Recognition of a DsrE family protein by an antibody Fv

A tyrosine projects from a helix of the DsrE family protein of Acidithiobacillus, offering an antibody both a ring to lean on and a hydroxyl for hydrogen bonding. All structures here are computed, and effects on binding are judged from those models rather than measured.

Target: MKQLIILVTTLNMENLVAITDIFDGARAASDDYHVEIILTGESGIIATLQAAENGLDVKLMYSIYESMRTAKSSGVKINICERSIEWCNLNNNKLIPEIDSIVSSQYIMERSTPDTYVVYL

Starting Fv, numbered sequentially along each chain: VH: EVQLVQSGAEVKKPGSSVKVSCKASGGTFSDYGYSWVRQAPGQGLEWMGVIDRYYDFINYAQKFQGRVTITADESTSTAYMELSSLRSEDTAVYYCARLRPYSYYLDLFDYWGQGTLVTVSS VL: NFMLTQPHSVSESPGKTVTISCTRSSGSIGRNYVQWYQQRPGSAPTTVIYDDNKRPSGVPDRFSGSIDSSSNSASLTISGLKTEDEADYYCQSADSSLLIAVFGGGTKLTVL

Co-folded model of the target and the binder:
Amino acid sequence: MKQLIILVTTLNMENLVAITDIFDGARAASDDYHVEIILTGESGIIATLQAAENGLDVKLMYSIYESMRTAKSSGVKINICERSIEWCNLNNNKLIPEIDSIVSSQYIMERSTPDTYVVYL
Amino acid sequence: EVQLVQSGAEVKKPGSSVKVSCKASGGTFSDYGYSWVRQAPGQGLEWMGVIDRYYDFINYAQKFQGRVTITADESTSTAYMELSSLRSEDTAVYYCARLRPYSYYLDLFDYWGQGTLVTVSS
Amino acid sequence: NFMLTQPHSVSESPGKTVTISCTRSSGSIGRNYVQWYQQRPGSAPTTVIYDDNKRPSGVPDRFSGSIDSSSNSASLTISGLKTEDEADYYCQSADSSLLIAVFGGGTKLTVL
């Protein structure tokens, strides 16, 4: 089965459907691919419980976390780039359990093989 | 069936400590948060704190900071609340309550224990 | 870091309708779910409304919940009152910035 890497750099935090569509789409793609989502840039903010301090609707965050768990139950891996942790200032924050691992900034280049598709969102 | 079964009533002297247990059944213990809520005679519900095993945090109400310790033993599916330096005003029924699954923001206590009466008297 | 204010008591006759208010002192009531618990004497609380307006299985449809953004309040409405509805009722929400739960002061409902 081929590999699919979905790079997520920004999220429209005012549009719940746009955010949950990323995870729902990854779940659907897992029928045909080994799917990995990598949170980069500003998207790392959803990887911590601190998101509520930025005035986000708690109801929105519950929906996002549920879509992540649903994707993971289908085998999707959800990782965060170390640079996203730095960008979002998360070094002192505990990551949510929905995040599988922290990956290096070079990780994507090492994964760029002939059998790997990379999608930017 | 979800059940939260608490330890029995206790009579304590001022200045001592009490540790109340809450054994959970029905569901995976580590998927939930467990809060302690007390109710003095004739008074309302007062939230004391939480331990959440899924999101891996502990938090206490400011009023109890420094006197309350909430712990959990996953091997026995049991949460504990210890309150130290007891005063007569700590006389209350102490409830454990489970947060619904994946409920970080402390929004719903879907199951409650039967309560444990702690009496602090001279 | 907010309070939820409820009337201390309300009373009404069997068959009538009562509304219990729950007003949030700061921040929007709509950012967090509001829950309602019923507590009979000597018993633990039980949920009668969750997620603002949903009923758990086994709770009669005469119980309803609502949110009013303009008054920054939640309401529990009980229609067709029965003597068995006589209890204390608590609203509850959360302070998501401080990660604490907040209970209202409670309302004693008397059915006369």

That tyrosine is target Y62, met at the start by heavy-chain Y105 and D107 and light-chain Y33. Elsewhere, light-chain D52 forms a salt bridge with target K59, and heavy-chain D56 another with target K94. Each design is made from the best so far, called the incumbent.

Light-chain Y33F moves predicted binding in neither direction. Phenylalanine rests against target K59 and Y62 as tyrosine does, suggesting that the hydroxyl is dispensable. The starting Fv remains the incumbent.

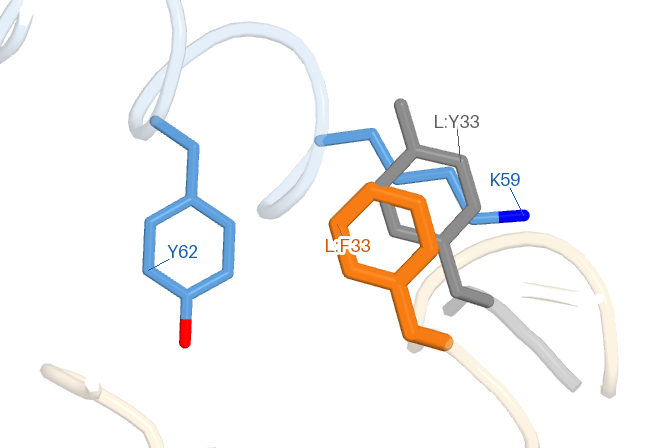
Light-chain Y33F beside target K59 and Y62, with the old side chain gray, the new one orange and target residues blue. The close-ups each come from a single predicted structure, whose polar contacts are dashed; the text goes by what most predictions agree on, which may be fewer bonds.

Heavy-chain Y105R/light-chain R31K is a probable wash in the models and is not kept. The new arginine still meets target V58 and Y62, but gives up contact with A52 and a backbone hydrogen bond to Y62. The lysine loses its predecessor's bond to the target A52 backbone. New hydrogen bonds, from heavy-chain Y55 to target E98 and heavy-chain Y104 to the target V58 backbone, may compensate.

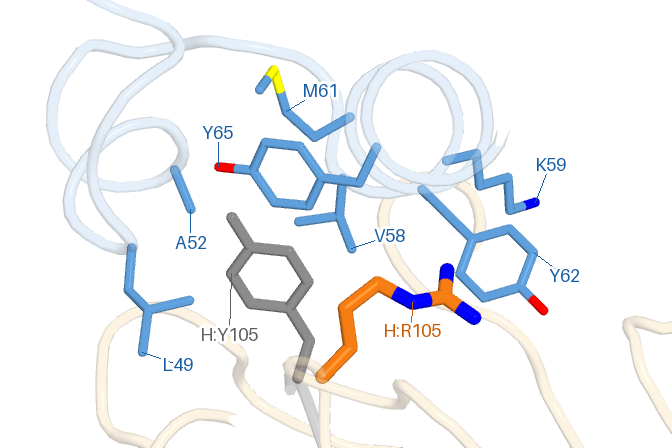
Heavy-chain Y105R among target A52, V58, Y62 and Y65.

Heavy-chain Y104V is predicted to strengthen binding. In this CDR-H3 position tyrosine lies against only target L49, whereas valine reaches L49, Y62 and Y65. Heavy-chain Y55 also gains a hydrogen bond to target E98. A compact, branched side chain apparently nests better among these hydrophobic helical residues, and the design becomes the incumbent.

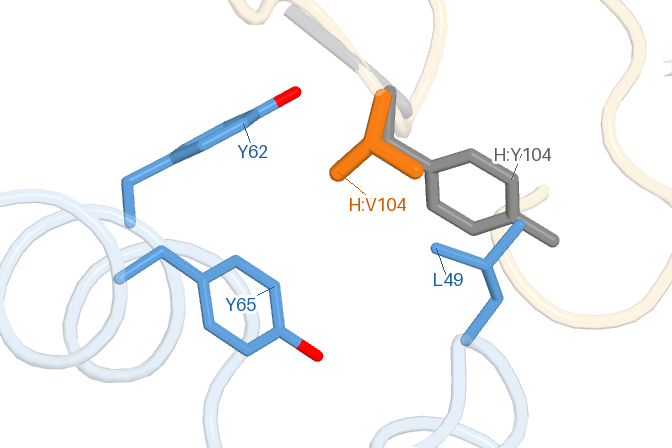
Heavy-chain Y104V with target L49, Y62 and Y65.

The design bearing light-chain R31F is expected to underperform the incumbent and is dropped. Arginine in CDR-L1 skims the target from G55 to K59, while phenylalanine grazes only V58 and K59. Heavy-chain V104 also loses its packing against target Y62, and heavy-chain Y54 against target E98. A flexible cation may better suit a stretch containing target D57.

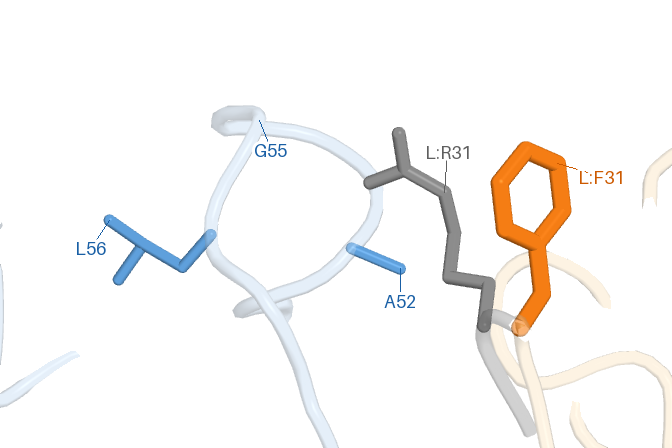
Light-chain R31F near target A52, G55 and L56.

Modelled binding after heavy-chain Y105V/light-chain S97K is stronger, and both swaps are carried forward. Valine keeps only target V58, surrendering the tyrosine's contacts with L49, A52, Y62 and Y65. The lysine in CDR-L3 lies against target E53, as serine did. Meanwhile target Y62 gains packing from heavy-chain R100 and hydrogen bonds from heavy-chain S103 and the V104 backbone. CDR-H3 may be settling more closely around that ring, although neither swap can be credited alone.

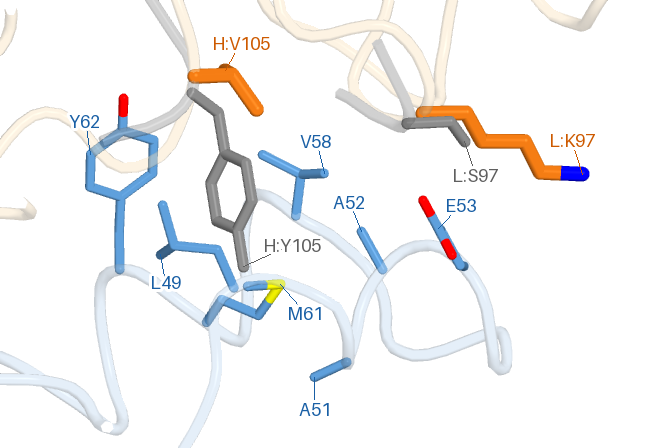
Heavy-chain Y105V/light-chain S97K with target A52, E53, V58 and Y62.

Relative to the new incumbent, heavy-chain V104W is predicted to bind worse. Tryptophan touches target L49, M61 and Y65, but lacks valine's packing and backbone hydrogen bond with Y62, which also loses heavy-chain R100. The bulky indole plausibly pushes the loop off the target tyrosine, and valine stays.

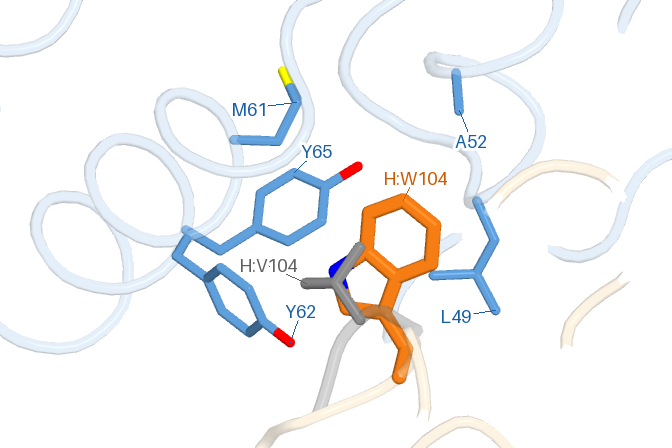
Heavy-chain V104W among target L49, M61, Y62 and Y65.

Light-chain K97N shifts predicted binding neither up nor down, so lysine is retained. Asparagine keeps the contact with target E53, which suggests that a positive charge is not required here.

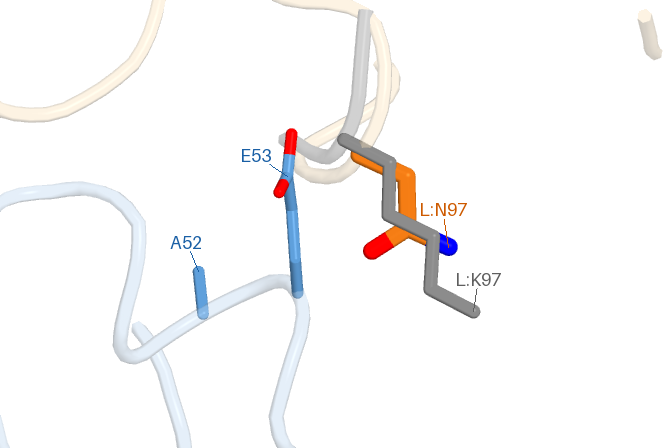
Light-chain K97N beside target A52 and E53.

Heavy-chain V105M is a predicted impairment and is set aside. Methionine adds target A52 to the existing contact with V58, but heavy-chain R100 parts from target Y62 and light-chain K97 from target E53. The longer side chain seems to win its contact at its neighbours' expense.

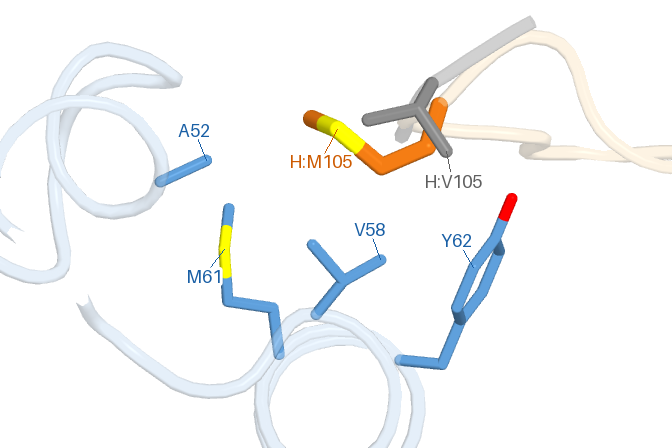
Heavy-chain V105M with target A52, V58, M61 and Y62.

Light-chain S96W is predicted to weaken binding greatly. Serine in CDR-L3 only brushes target A52 and V58, whereas tryptophan presses against both. Crowding is possible, but the contacts alone do not explain so large a loss. Serine stays.

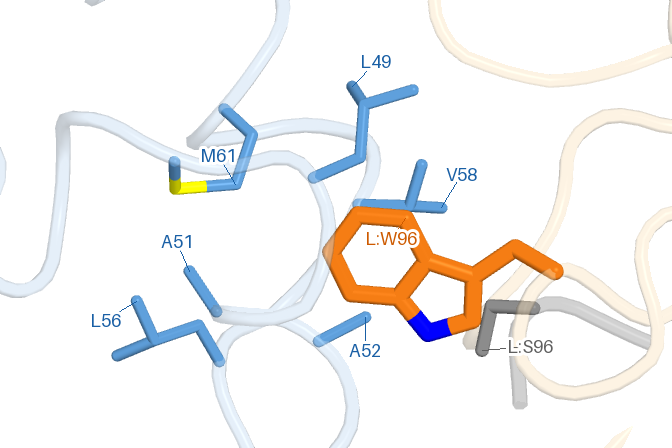
Light-chain S96W near target L49, A52, V58 and M61.

The design bearing heavy-chain D56Y/light-chain N32R falls far short of the incumbent in the models and is discarded. Beforehand, the CDR-H2 aspartate pairs with target K94 and the CDR-L1 asparagine lightly touches target V58 and K59. Afterwards, the Fv cannot be placed reliably. Removing the salt bridge is a plausible cause, but so is adding an arginine near target K59.

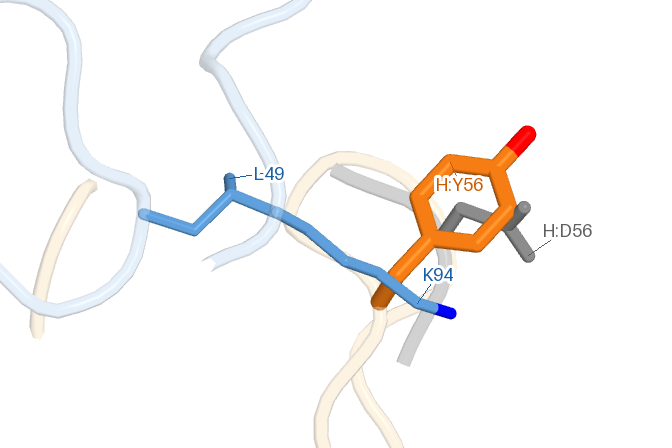
Heavy-chain D56Y with target L49 and K94.

Predicted binding after light-chain D52Y is far weaker, and the incumbent stands. The swap removes the CDR-L2 carboxylate that pairs with target K59, and no dependable binding arrangement emerges. Lost charge, added bulk or both could be responsible.

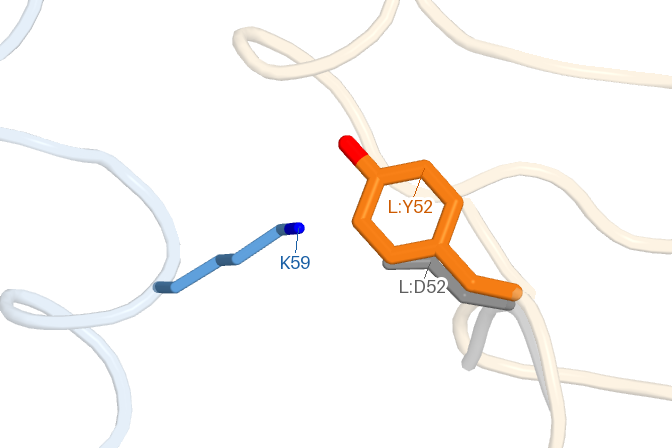
Light-chain D52Y, laid onto the earlier design's pose, beside target K59.

Relative to the incumbent, light-chain K97I is expected to bind about the same and is not adopted. Isoleucine meets target E53 just as lysine and asparagine do, so the position appears to accept charged, polar and hydrophobic side chains.

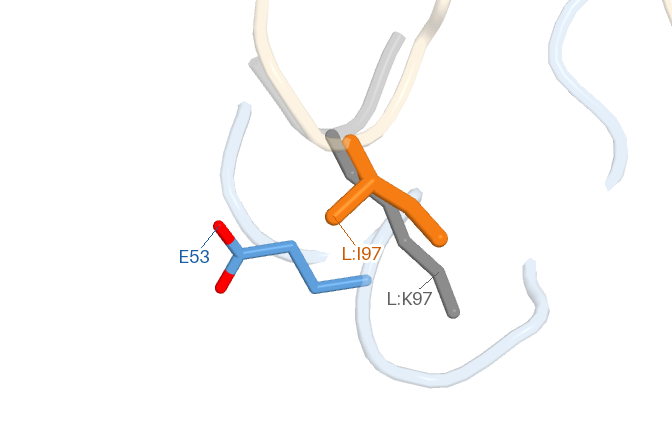
Light-chain K97I beside target E53.

Light-chain D52S sends predicted binding sharply downward. Serine makes no lasting contact with the target, leaving K59 without its salt bridge. Since a small replacement fares badly as well as a large one, the missing negative charge is the likely common cause. Aspartate stays.

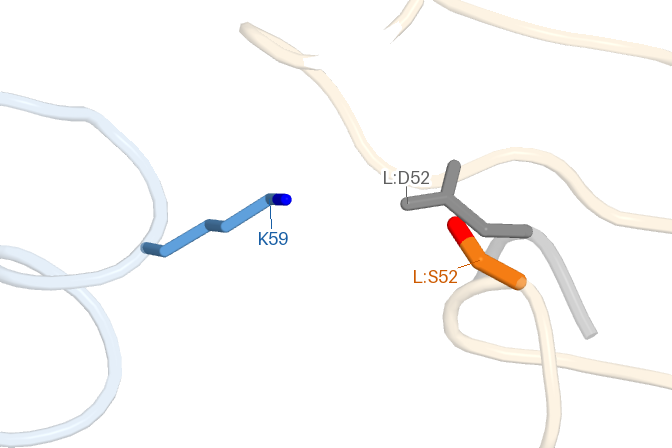
Light-chain D52S with target K59.

Heavy-chain R100V is a modelled impairment, and a large one. Arginine lies against target Y62, while valine finds no stable partner on the target. Hydrogen bonds to Y62 from heavy-chain D107 and the V104 backbone vanish too, as does the contact of light-chain K97 with target E53. The arginine, which is retained, may brace CDR-H3 around the ring.

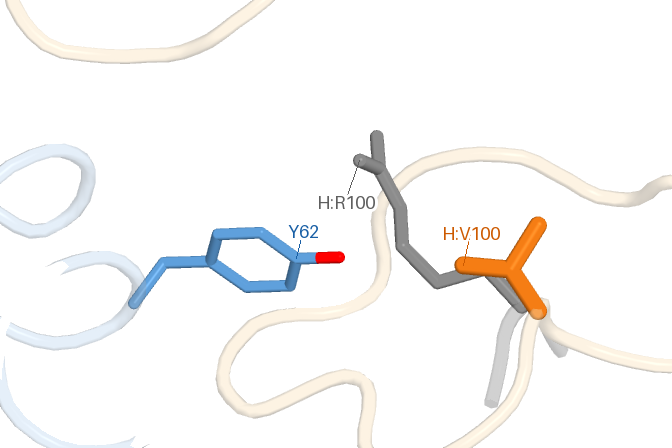
Heavy-chain R100V with target Y62.

Heavy-chain Y102D/V104Y is computed to weaken binding severely and is dropped. It replaces both the ring resting on target R69 and the valine lodged among target M61, Y62 and Y65. The resulting complex is too uncertain to show new contacts. Bulk at heavy-chain 104 is unfavourable in earlier designs, but the two effects cannot be separated here.

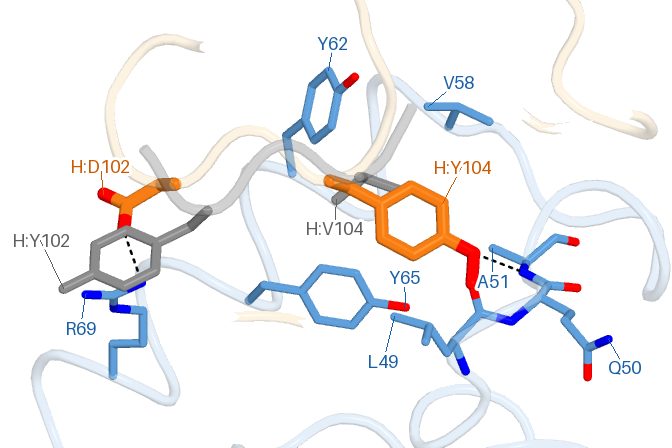
Heavy-chain Y102D/V104Y near target L49, Y62, Y65 and R69.

The design bearing heavy-chain Y32H is predicted to outperform the incumbent and replaces it. Neither side chain at this CDR-H1 position keeps contact with the target, yet heavy-chain Y55 gains a hydrogen bond to target R69 and packing against E98. The effect is presumably indirect, perhaps through an adjustment of CDR-H2.

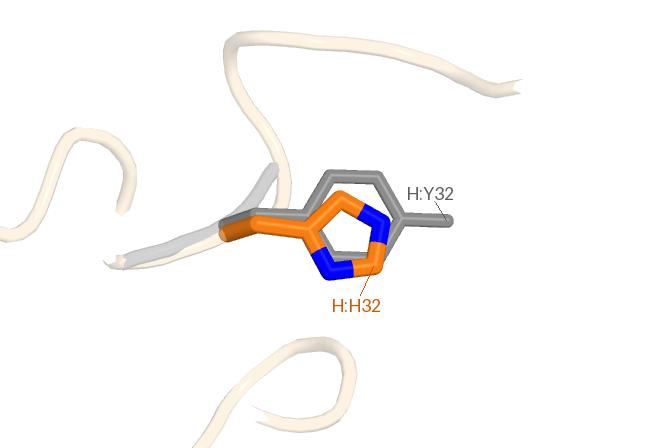
Heavy-chain Y32H, with no target residue close enough to be drawn.

The best design overall carries heavy-chain Y32H/Y104V/Y105V and light-chain S97K, and is predicted to bind far better than the starting Fv.

Final Fv: VH: EVQLVQSGAEVKKPGSSVKVSCKASGGTFSDHGYSWVRQAPGQGLEWMGVIDRYYDFINYAQKFQGRVTITADESTSTAYMELSSLRSEDTAVYYCARLRPYSVVLDLFDYWGQGTLVTVSS VL: NFMLTQPHSVSESPGKTVTISCTRSSGSIGRNYVQWYQQRPGSAPTTVIYDDNKRPSGVPDRFSGSIDSSSNSASLTISGLKTEDEADYYCQSADSKLLIAVFGGGTKLTVL

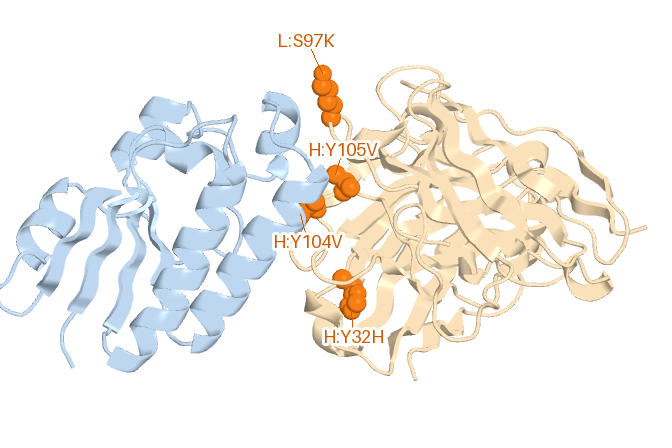
The whole final complex, with the target pale blue, the binder pale orange and side chains that differ from the start as orange spheres.

The predictions favour a binder that surrounds target Y62 and answers both target lysines with acids. Heavy-chain R100, S103, V104 and D107 supply packing and hydrogen bonds around Y62, joined by an aromatic ring at light-chain 33. Compact valine is preferred at heavy-chain 104, against target L49, M61 and Y65, and does better than methionine at heavy-chain 105, against target V58. The case for light-chain D52 opposite target K59 is strong, while that for heavy-chain D56 opposite target K94 rests on a paired swap. Heavy-chain Y54 and Y55 cover the target loop at P97 and E98, apparently helped by histidine at heavy-chain 32, and heavy-chain Y102 covers target R69.

Light-chain 97 tolerates varied chemistry. The models disfavour removing the salt bridges, replacing heavy-chain R100 with a short side chain, and placing large aromatics at heavy-chain 104 or light-chain 31 and 96. On this surface, an extra local contact seems a poor trade for loosening the hold on target Y62.